The target was a Bacillaceae protein containing a resolvase/invertase-type recombinase catalytic domain: MAFKKLPYKKALVVDVNGNLGHVSDLTEEFSIDIYSVFEIEDEEYKEVRRNIGLTLNFRELLSENDVDVIVVNSISDFSNFEQLFSLVHFFTFIKFNIVFANERIDTGKKQSLFEVLQYVQSSFSKAG

The starting binder was a nanobody of 122 residues: QVQLQESGGGLVQAGGSLRLSCAASGTLSRHNAMGWYRQAPGKERELVASINRRGSTVYADSVKGRFTISRDNAKNTVYLQMNSLKPEDTAVYYCAVLDIGFSGRLRPSQYWGQGTQVTVSS

Folding the sequences together gives this model.
Amino acid sequence: MAFKKLPYKKALVVDVNGNLGHVSDLTEEFSIDIYSVFEIEDEEYKEVRRNIGLTLNFRELLSENDVDVIVVNSISDFSNFEQLFSLVHFFTFIKFNIVFANERIDTGKKQSLFEVLQYVQSSFSKAG
Amino acid sequence: QVQLQESGGGLVQAGGSLRLSCAASGTLSRHNAMGWYRQAPGKERELVASINRRGSTVYADSVKGRFTISRDNAKNTVYLQMNSLKPEDTAVYYCAVLDIGFSGRLRPSQYWGQGTQVTVSS
Repeated sequence: MAFKKLPYKKALVVDVNGNLGHVSDLTEEFSIDIYSVFEIEDEEYKEVRRNIGLTLNFRELLSENDVDVIVVNSISDFSNFEQLFSLVHFFTFIKFNIVFANERIDTGKKQSLFEVLQYVQSSFSKAG
Repeated sequence: QVQLQESGGGLVQAGGSLRLSCAASGTLSRHNAMGWYRQAPGKERELVASINRRGSTVYADSVKGRFTISRDNAKNTVYLQMNSLKPEDTAVYYCAVLDIGFSGRLRPSQYWGQGTQVTVSS
């Protein structure tokens, strides 16, 4: 689905595999500033996820810097469902919506979880 | 896909000045922070100066009062004005995109220029 408008102004970008072309297109189209880009295998990110105190500090840090969305290049960039689920679970826990730039899916929309699950089922079940 | 192109390096006598430029192109033109690192022979790269899109700056203690970082957001270009140059400033200068880590500290991203040589003779 195409977005007509996005309410977001500043994004944290999670880099799954080095491909950011759709992130660039999305952020330019909707005038979204990029706060930081983190690789999904970043050691500091992994440490933050393991410790609730660090997790809550990170949530506060993002909020204090007016970050209002997480942007990911594409669902298809993920190597497996567990990697995707872990990312979605973490940012949902700290109350941030995720926009998947290629698919134009926003986890803050009512139907977005269903769309993600359909995409994942289609993408991974083809191998089986 | 991000390109960072440095220019403005060269040879200069001690006490002189140089102005470095770094033009950003490609997918991350909206990135918040950019800056300059330098690496002298046999040394680690060190942060020289950074600037975010709102103009907030950070400087290494060794360059405060002598170097000025500035930014032209319309051109996606960052400048480093280097005055009162000393032989100790001799290094390859690298433009970089900077991220704010999970603890709130600035750190370099994976996005770097190729470097430009600055040589300060006595």

The site ran along target residues Asp33 to Phe38, an acidic and hydrophobic stretch with backbone available for hydrogen bonding. The binder's CDR1 lay against target Ser24, Ile34 and Val37, while Phe102 of its CDR3 settled among target Phe38, Tyr45, Val48 and Phe58. Numbering is sequential along each chain and follows no antibody scheme. The structures and binding effects, however plausible, were computed and never measured.

The first mutant combined Arg53 to Tyr in CDR2 with Ser103 to Thr in CDR3, and relative to the starting nanobody it was predicted to bind far better. Position 53 gave up a salt bridge to target Asp33 and only grazed Tyr35, while position 103 still just brushed target Leu61. The gain may instead have come from a shift in pose, in which binder Leu28, Asn32 and Asp99 picked up target Val23, Ser36 and Phe38, respectively, though binder Arg107 lost Asp42. This mutant became the parent.

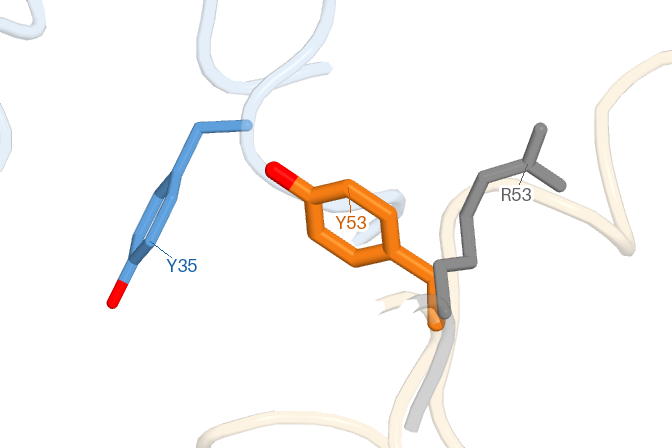
Arg53 to Tyr near target Tyr35, with the old binder laid onto the new pose, the old side chain gray, the new one orange and the target blue. The close-ups each come from a single predicted structure, whose polar contacts are dashed; the discussion ignores those that don't recur across predictions.

The predicted effect of His31 to Trp with Tyr111 to Gln was to weaken binding greatly. In the parent, His31 of CDR1 rested on target Ile34, and Tyr111 of CDR3 hydrogen-bonded to target Asp15. The mutant could not be placed reliably, so the cause was unclear, and the parent was kept.

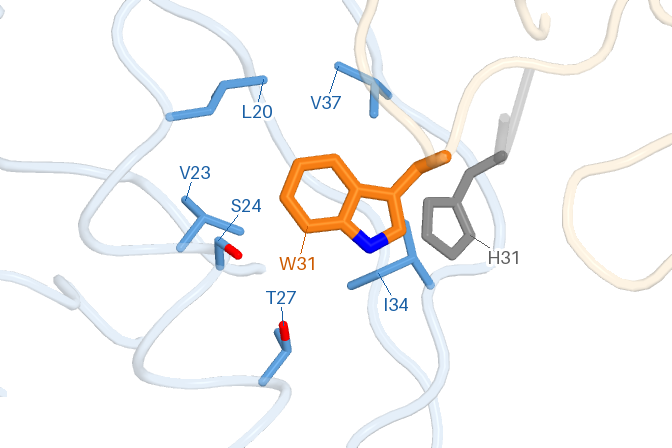
His31 to Trp among target Leu20, Val23, Ser24, Ile34 and Val37.

Next to the parent, the mutant with His31 to Tyr and Phe102 to Arg was computed to bind far worse. Binder Phe102 had sat in a largely aromatic pocket, now including target Phe90. Burying a charge there would probably be costly, but no dependable pose emerged to show it, and the substitution beside target Ile34 may have contributed.

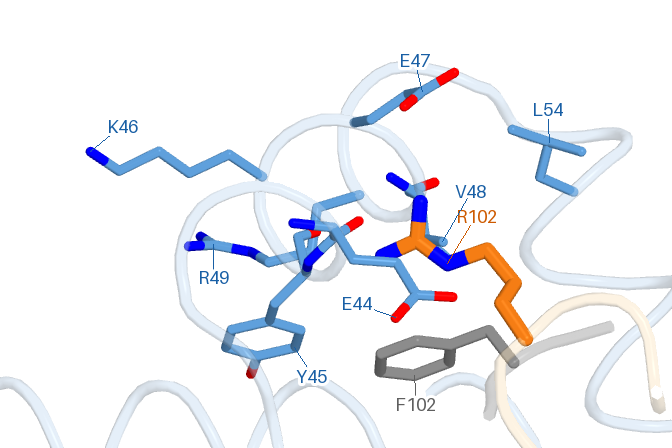
Phe102 to Arg, laid onto the parent's pose, near target Glu44, Tyr45 and Val48.

The binder bearing Thr27 to Met, His31 to Trp and Tyr111 to Lys was expected to hold the target far less well than the parent. Trp31 spread over target Val23, Ser24, Ile34 and Val37, and salt bridges formed elsewhere. However, Met27 found no steady partner, Lys111 lacked the bond to target Asp15, and binder Leu28, Asn32 and Asp99 each lost an interaction. The added contacts apparently could not replace those given up.

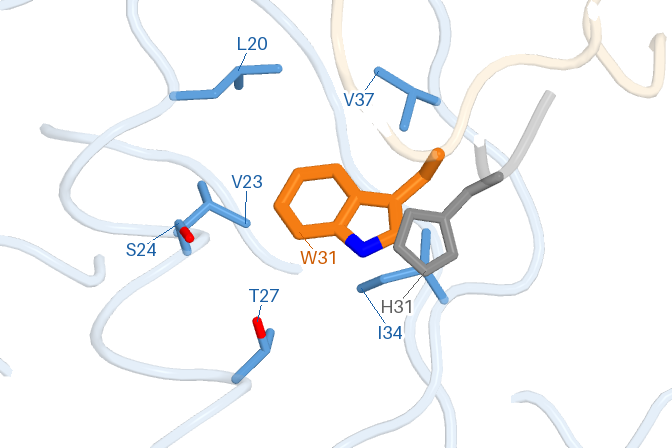
His31 to Trp with target Val23, Ser24, Ile34 and Val37.

For Asp99 to Pro, Gly101 to Ser and Gln110 to Lys, all in CDR3, predicted binding worsened sharply. Binder Asp99 and Gln110 had both hydrogen-bonded to target Glu39, while Gly101 skimmed the pocket's rim. The mutant's placement was uncertain, but proline cannot make aspartate's side-chain bonds and might also have bent the loop.

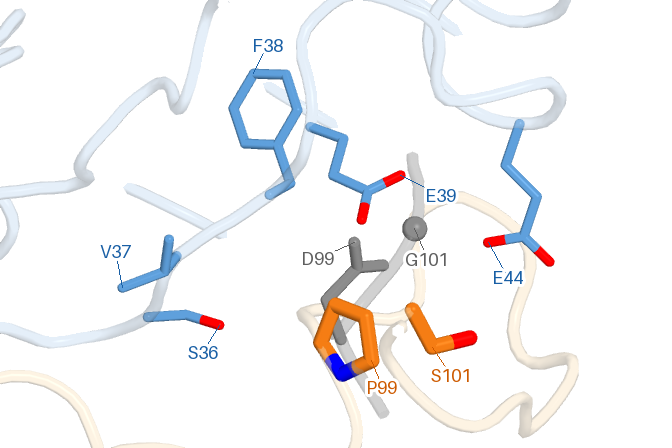
Asp99 to Pro and Gly101 to Ser beside target Ser36 through Glu39, and Glu44.

Relative to the parent, His31 to Phe with Gly101 to Tyr and Thr103 to Tyr was predicted to bind far worse. The two small CDR3 residues had made only glancing contact around target Leu61. Two rings there may have crowded the loop, though there was no trustworthy pose to inspect.

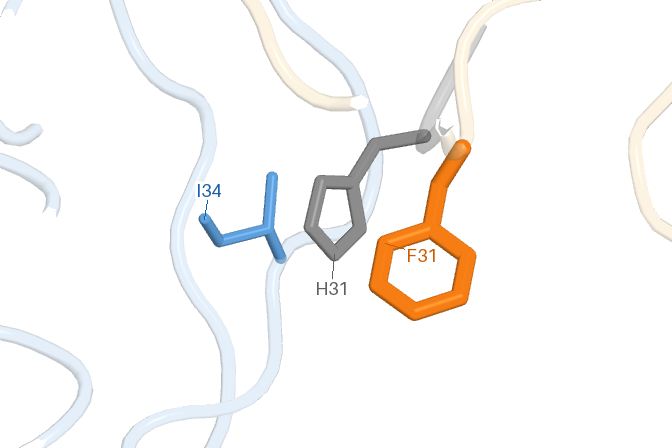
His31 to Phe, laid onto the parent's pose, beside target Ile34.

What Ile100 to Phe, Gly101 to Arg and Phe102 to Glu did to modelled binding was weaken it severely. Binder Ile100 had covered target Tyr35 and Phe38, next to the pocket holding Phe102. No convincing complex formed, plausibly because two charged residues now faced a mostly hydrophobic surface.

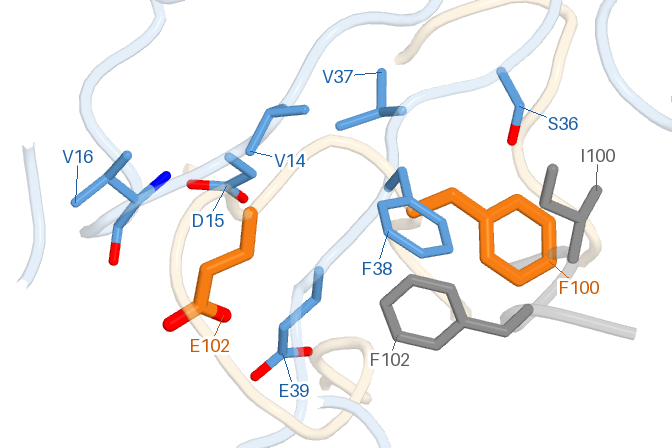
Phe102 to Glu and Ile100 to Phe, laid onto the parent's pose, with target Asp15 and Ser36 through Glu39.

Beside the parent, the mutant with Leu28 to Ser, Gly101 to Val and Arg107 to Lys was computed to bind much more weakly. Leu28 of CDR1 had nestled against target Leu20, Val23, Ile34 and Val37, and Arg107 of CDR3 had linked target Glu44 and the Glu39 backbone. The new pose was unresolved, but serine would cover little of that greasy patch, and lysine offers fewer hydrogen-bonding options than arginine.

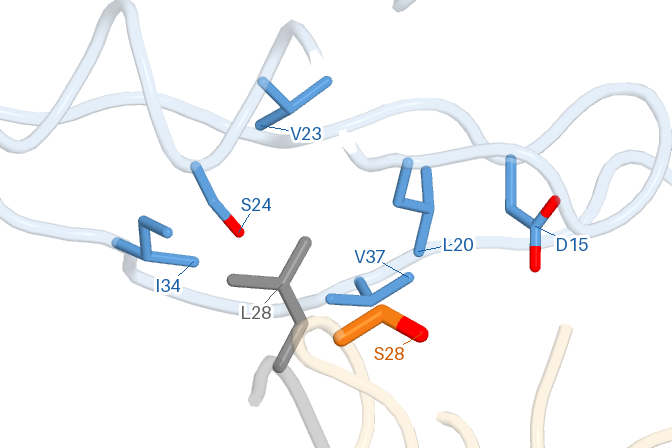
Leu28 to Ser, laid onto the parent's pose, among target Leu20, Val23, Ile34 and Val37.

The binder carrying Asn32 to Ile, Asp99 to Leu and Gly101 to Ser was expected to stick far less well than the parent. Asn32 of CDR1 had hydrogen-bonded to target Ser36 and the Val37 backbone, and binder Asp99 to the Glu39 backbone. Aliphatic side chains cannot do this, a likely explanation even though the mutant had no reliable pose.

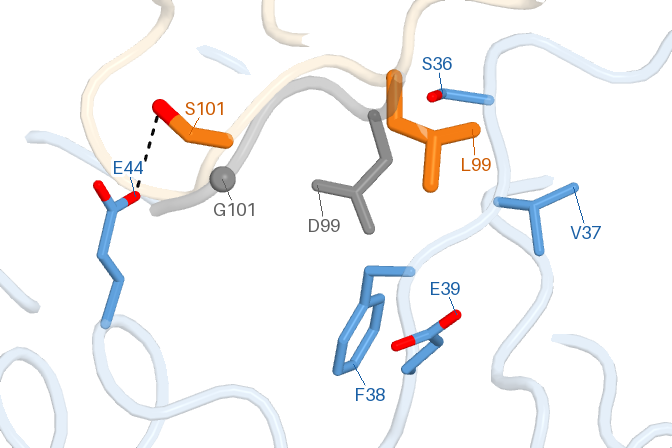
Asp99 to Leu and Gly101 to Ser near target Val37, Phe38, Glu39 and Glu44.

With Leu28 to Ile and Arg107 to Tyr, predicted binding fell steeply. Neither new residue held a steady contact, leaving leucine's hydrophobic patch and the salt bridge to target Glu44 behind. The pose shifted, and binder Asn32 let go of target Ser36 and Val37. Lost charge, altered branching or both could have been responsible.

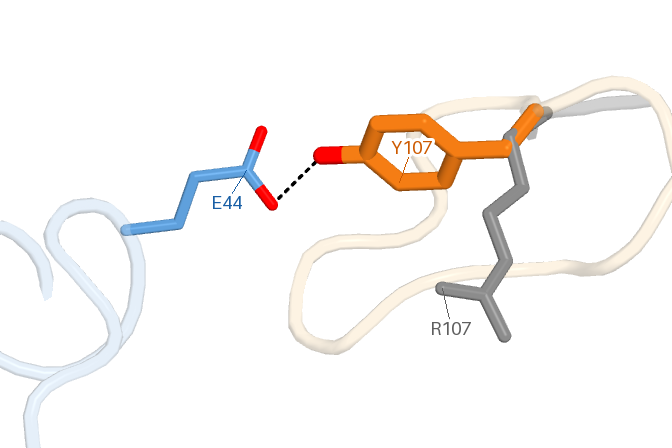
Arg107 to Tyr near target Glu44, with the old binder laid onto the new pose.

Compared with the parent, Ile100 to Leu with Phe102 to Ile and Gln110 to Ile was predicted to bind far worse. The original residues had gripped target Tyr35, Phe38, the pocket and Glu39. The mutant could not be positioned with confidence, which suggested that hydrophobicity alone did not replace their shapes and hydrogen bonds.

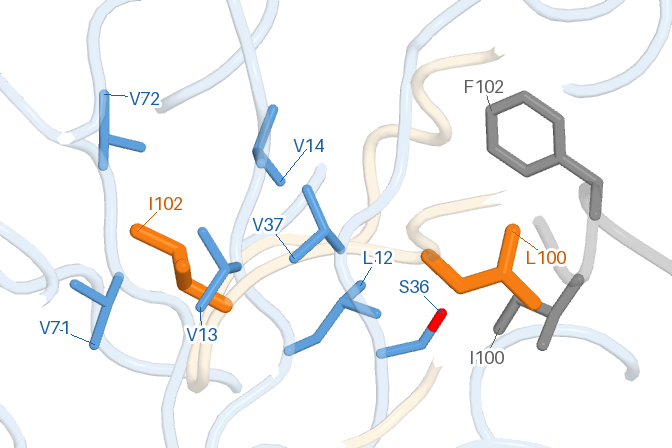
Phe102 to Ile and Ile100 to Leu, laid onto the parent's pose, with target Leu12, Val14, Ser36 and Val37.

The computed effect of His31 to Phe with Phe102 to Ile was a large loss of binding. Phe31 reached target Ser24 and Val37 as well as Ile34, and Ile102 stayed in the pocket but no longer met target Phe90. The pose moved, and binder Asn32 lost its hydrogen bonds. A less completely filled pocket was one possible cause.

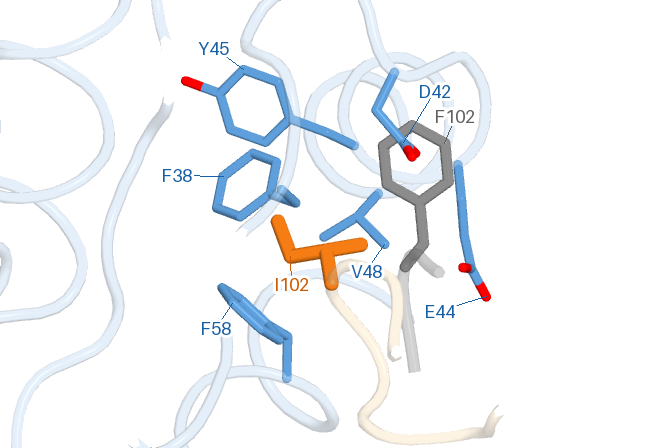
Phe102 to Ile among target Phe38, Tyr45, Val48 and Phe58, with the old binder laid onto the new pose.

Next to the parent, the mutant with just Ile100 to Leu and Phe102 to Ile was modelled as binding far worse. It had no dependable pose even with binder Gln110 retained. The two residues that had flanked target Phe38 therefore seemed to matter as a pair, though their shares could not be separated.

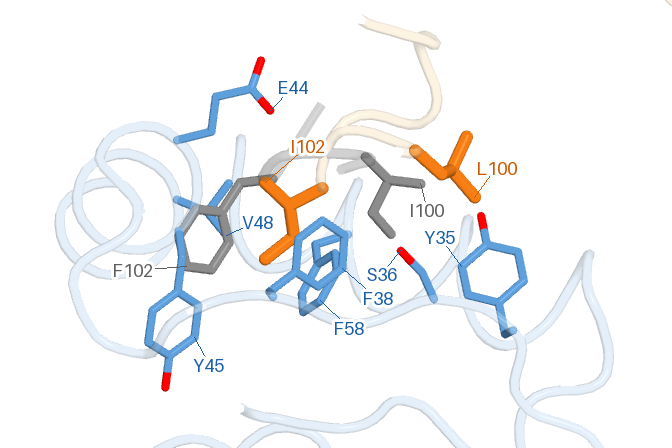
Phe102 to Ile and Ile100 to Leu with target Tyr35, Phe38, Tyr45 and Phe58.

The binder bearing Ser29 to Val, His31 to Phe and Tyr53 to Arg was predicted to stick better than the parent. The restored Arg53 replaced a faint touch on target Tyr35 with a salt bridge to Asp33 and a hydrogen bond to the Ile34 backbone. Phe31 lay on target Ile34 as histidine had, position 29 still had no steady contact, and binder Leu28 gained target Ser24. Arginine offered the most visible explanation, but it was not tested alone. All three substitutions passed into the new parent.

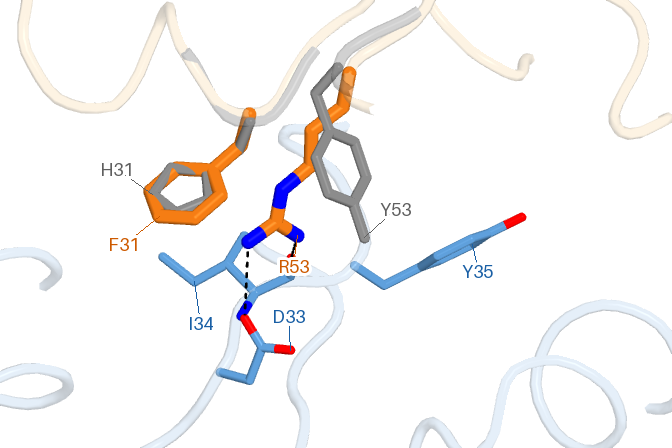
His31 to Phe and Tyr53 to Arg beside target Asp33, Ile34 and Tyr35.

For Ile100 to Arg with Tyr111 to Thr, computed binding dropped far below that of the new parent. Ile100 had covered target Tyr35, Ser36 and Phe38, whereas arginine merely grazed Tyr35, and Thr111 lacked the bond to target Asp15. In the shifted pose, binder Asn32 and Asp99 lost their bonds to the target backbone. A salt bridge from binder Arg107 to target Asp42 evidently did not compensate.

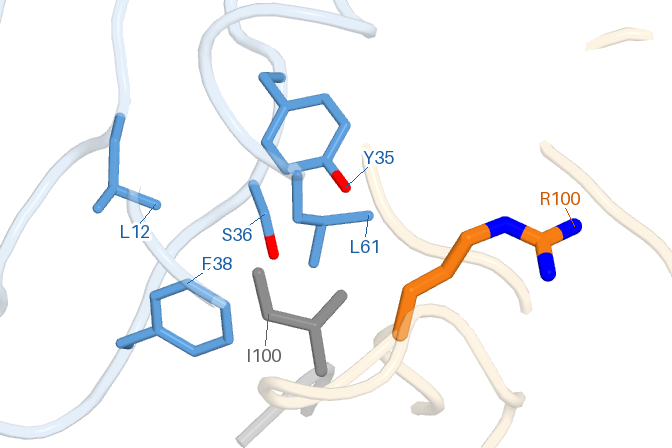
Ile100 to Arg near target Tyr35, Ser36, Phe38 and Leu61.

Relative to the parent, Leu28 to Ile with Asp99 to Thr and Gly104 to Leu was predicted to bind far worse. CDR3 looked well served: Thr99 bonded to the target backbone without placing a like charge beside Glu39, and Leu104 lay against target Phe58 and Leu61. Ile28, however, kept only target Leu20 from leucine's broad patch, and binder Thr27 lost its hold on that residue. The CDR1 losses may have outweighed the gains.

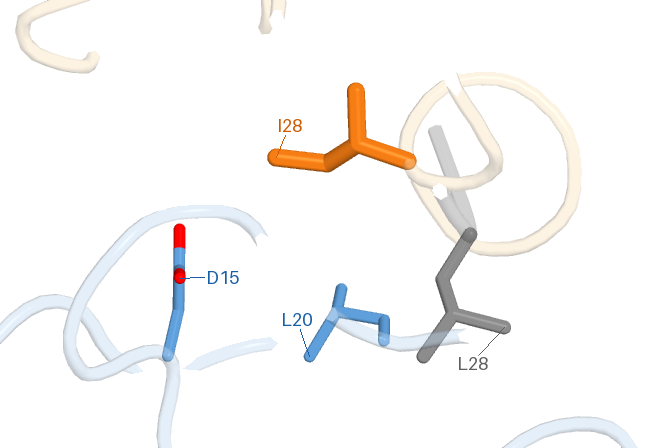
Leu28 to Ile near target Asp15 and Leu20, with the old binder laid onto the new pose.

The best design was thus the parent that differed from the start by Ser29 to Val, His31 to Phe and Ser103 to Thr, with Arg53 restored. It had a confidently modelled interface and was predicted to bind far better than the starting nanobody: QVQLQESGGGLVQAGGSLRLSCAASGTLVRFNAMGWYRQAPGKERELVASINRRGSTVYADSVKGRFTISRDNAKNTVYLQMNSLKPEDTAVYYCAVLDIGFTGRLRPSQYWGQGTQVTVSS

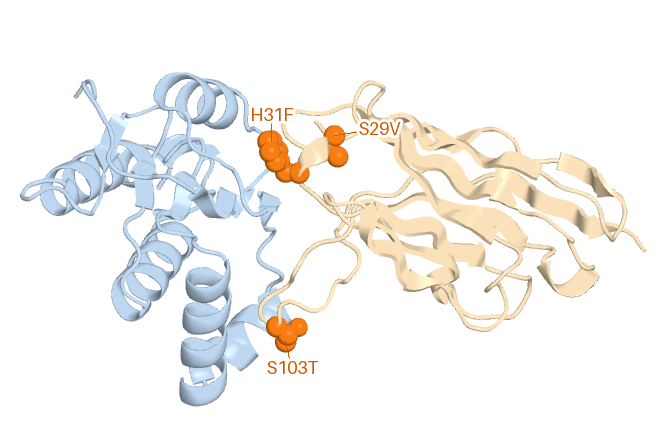
The final complex, with the target pale blue, the binder pale orange and the side chains that differ from the start as orange spheres.

The predictions favored a binder with two hydrophobic anchors: Leu28 on the target patch of Leu20, Val23, Ile34 and Val37, and Phe102 in the aromatic pocket, supported by Ile100. Between them, they favored polar side chains at binder Asn32, Asp99 and Gln110, hydrogen-bonding along target Ser36 to Glu39. Around the edge, binder Arg53 and Arg107 paired with target Asp33 and Glu44, and binder Tyr111 bonded to target Asp15. Val29, Phe31 and Thr103 belonged to the best binder, although their own contacts did little to explain it.

Because every mutant carried several substitutions, these preferences remained inferences. The predictions ran against combinations that put charge or a different shape into the anchors, tryptophan at binder position 31, any tested side chain at Gly101, or nonpolar residues in place of the hydrogen-bonding ones. They favored keeping the anchors and the bonds to the target backbone together over adding contacts at their expense.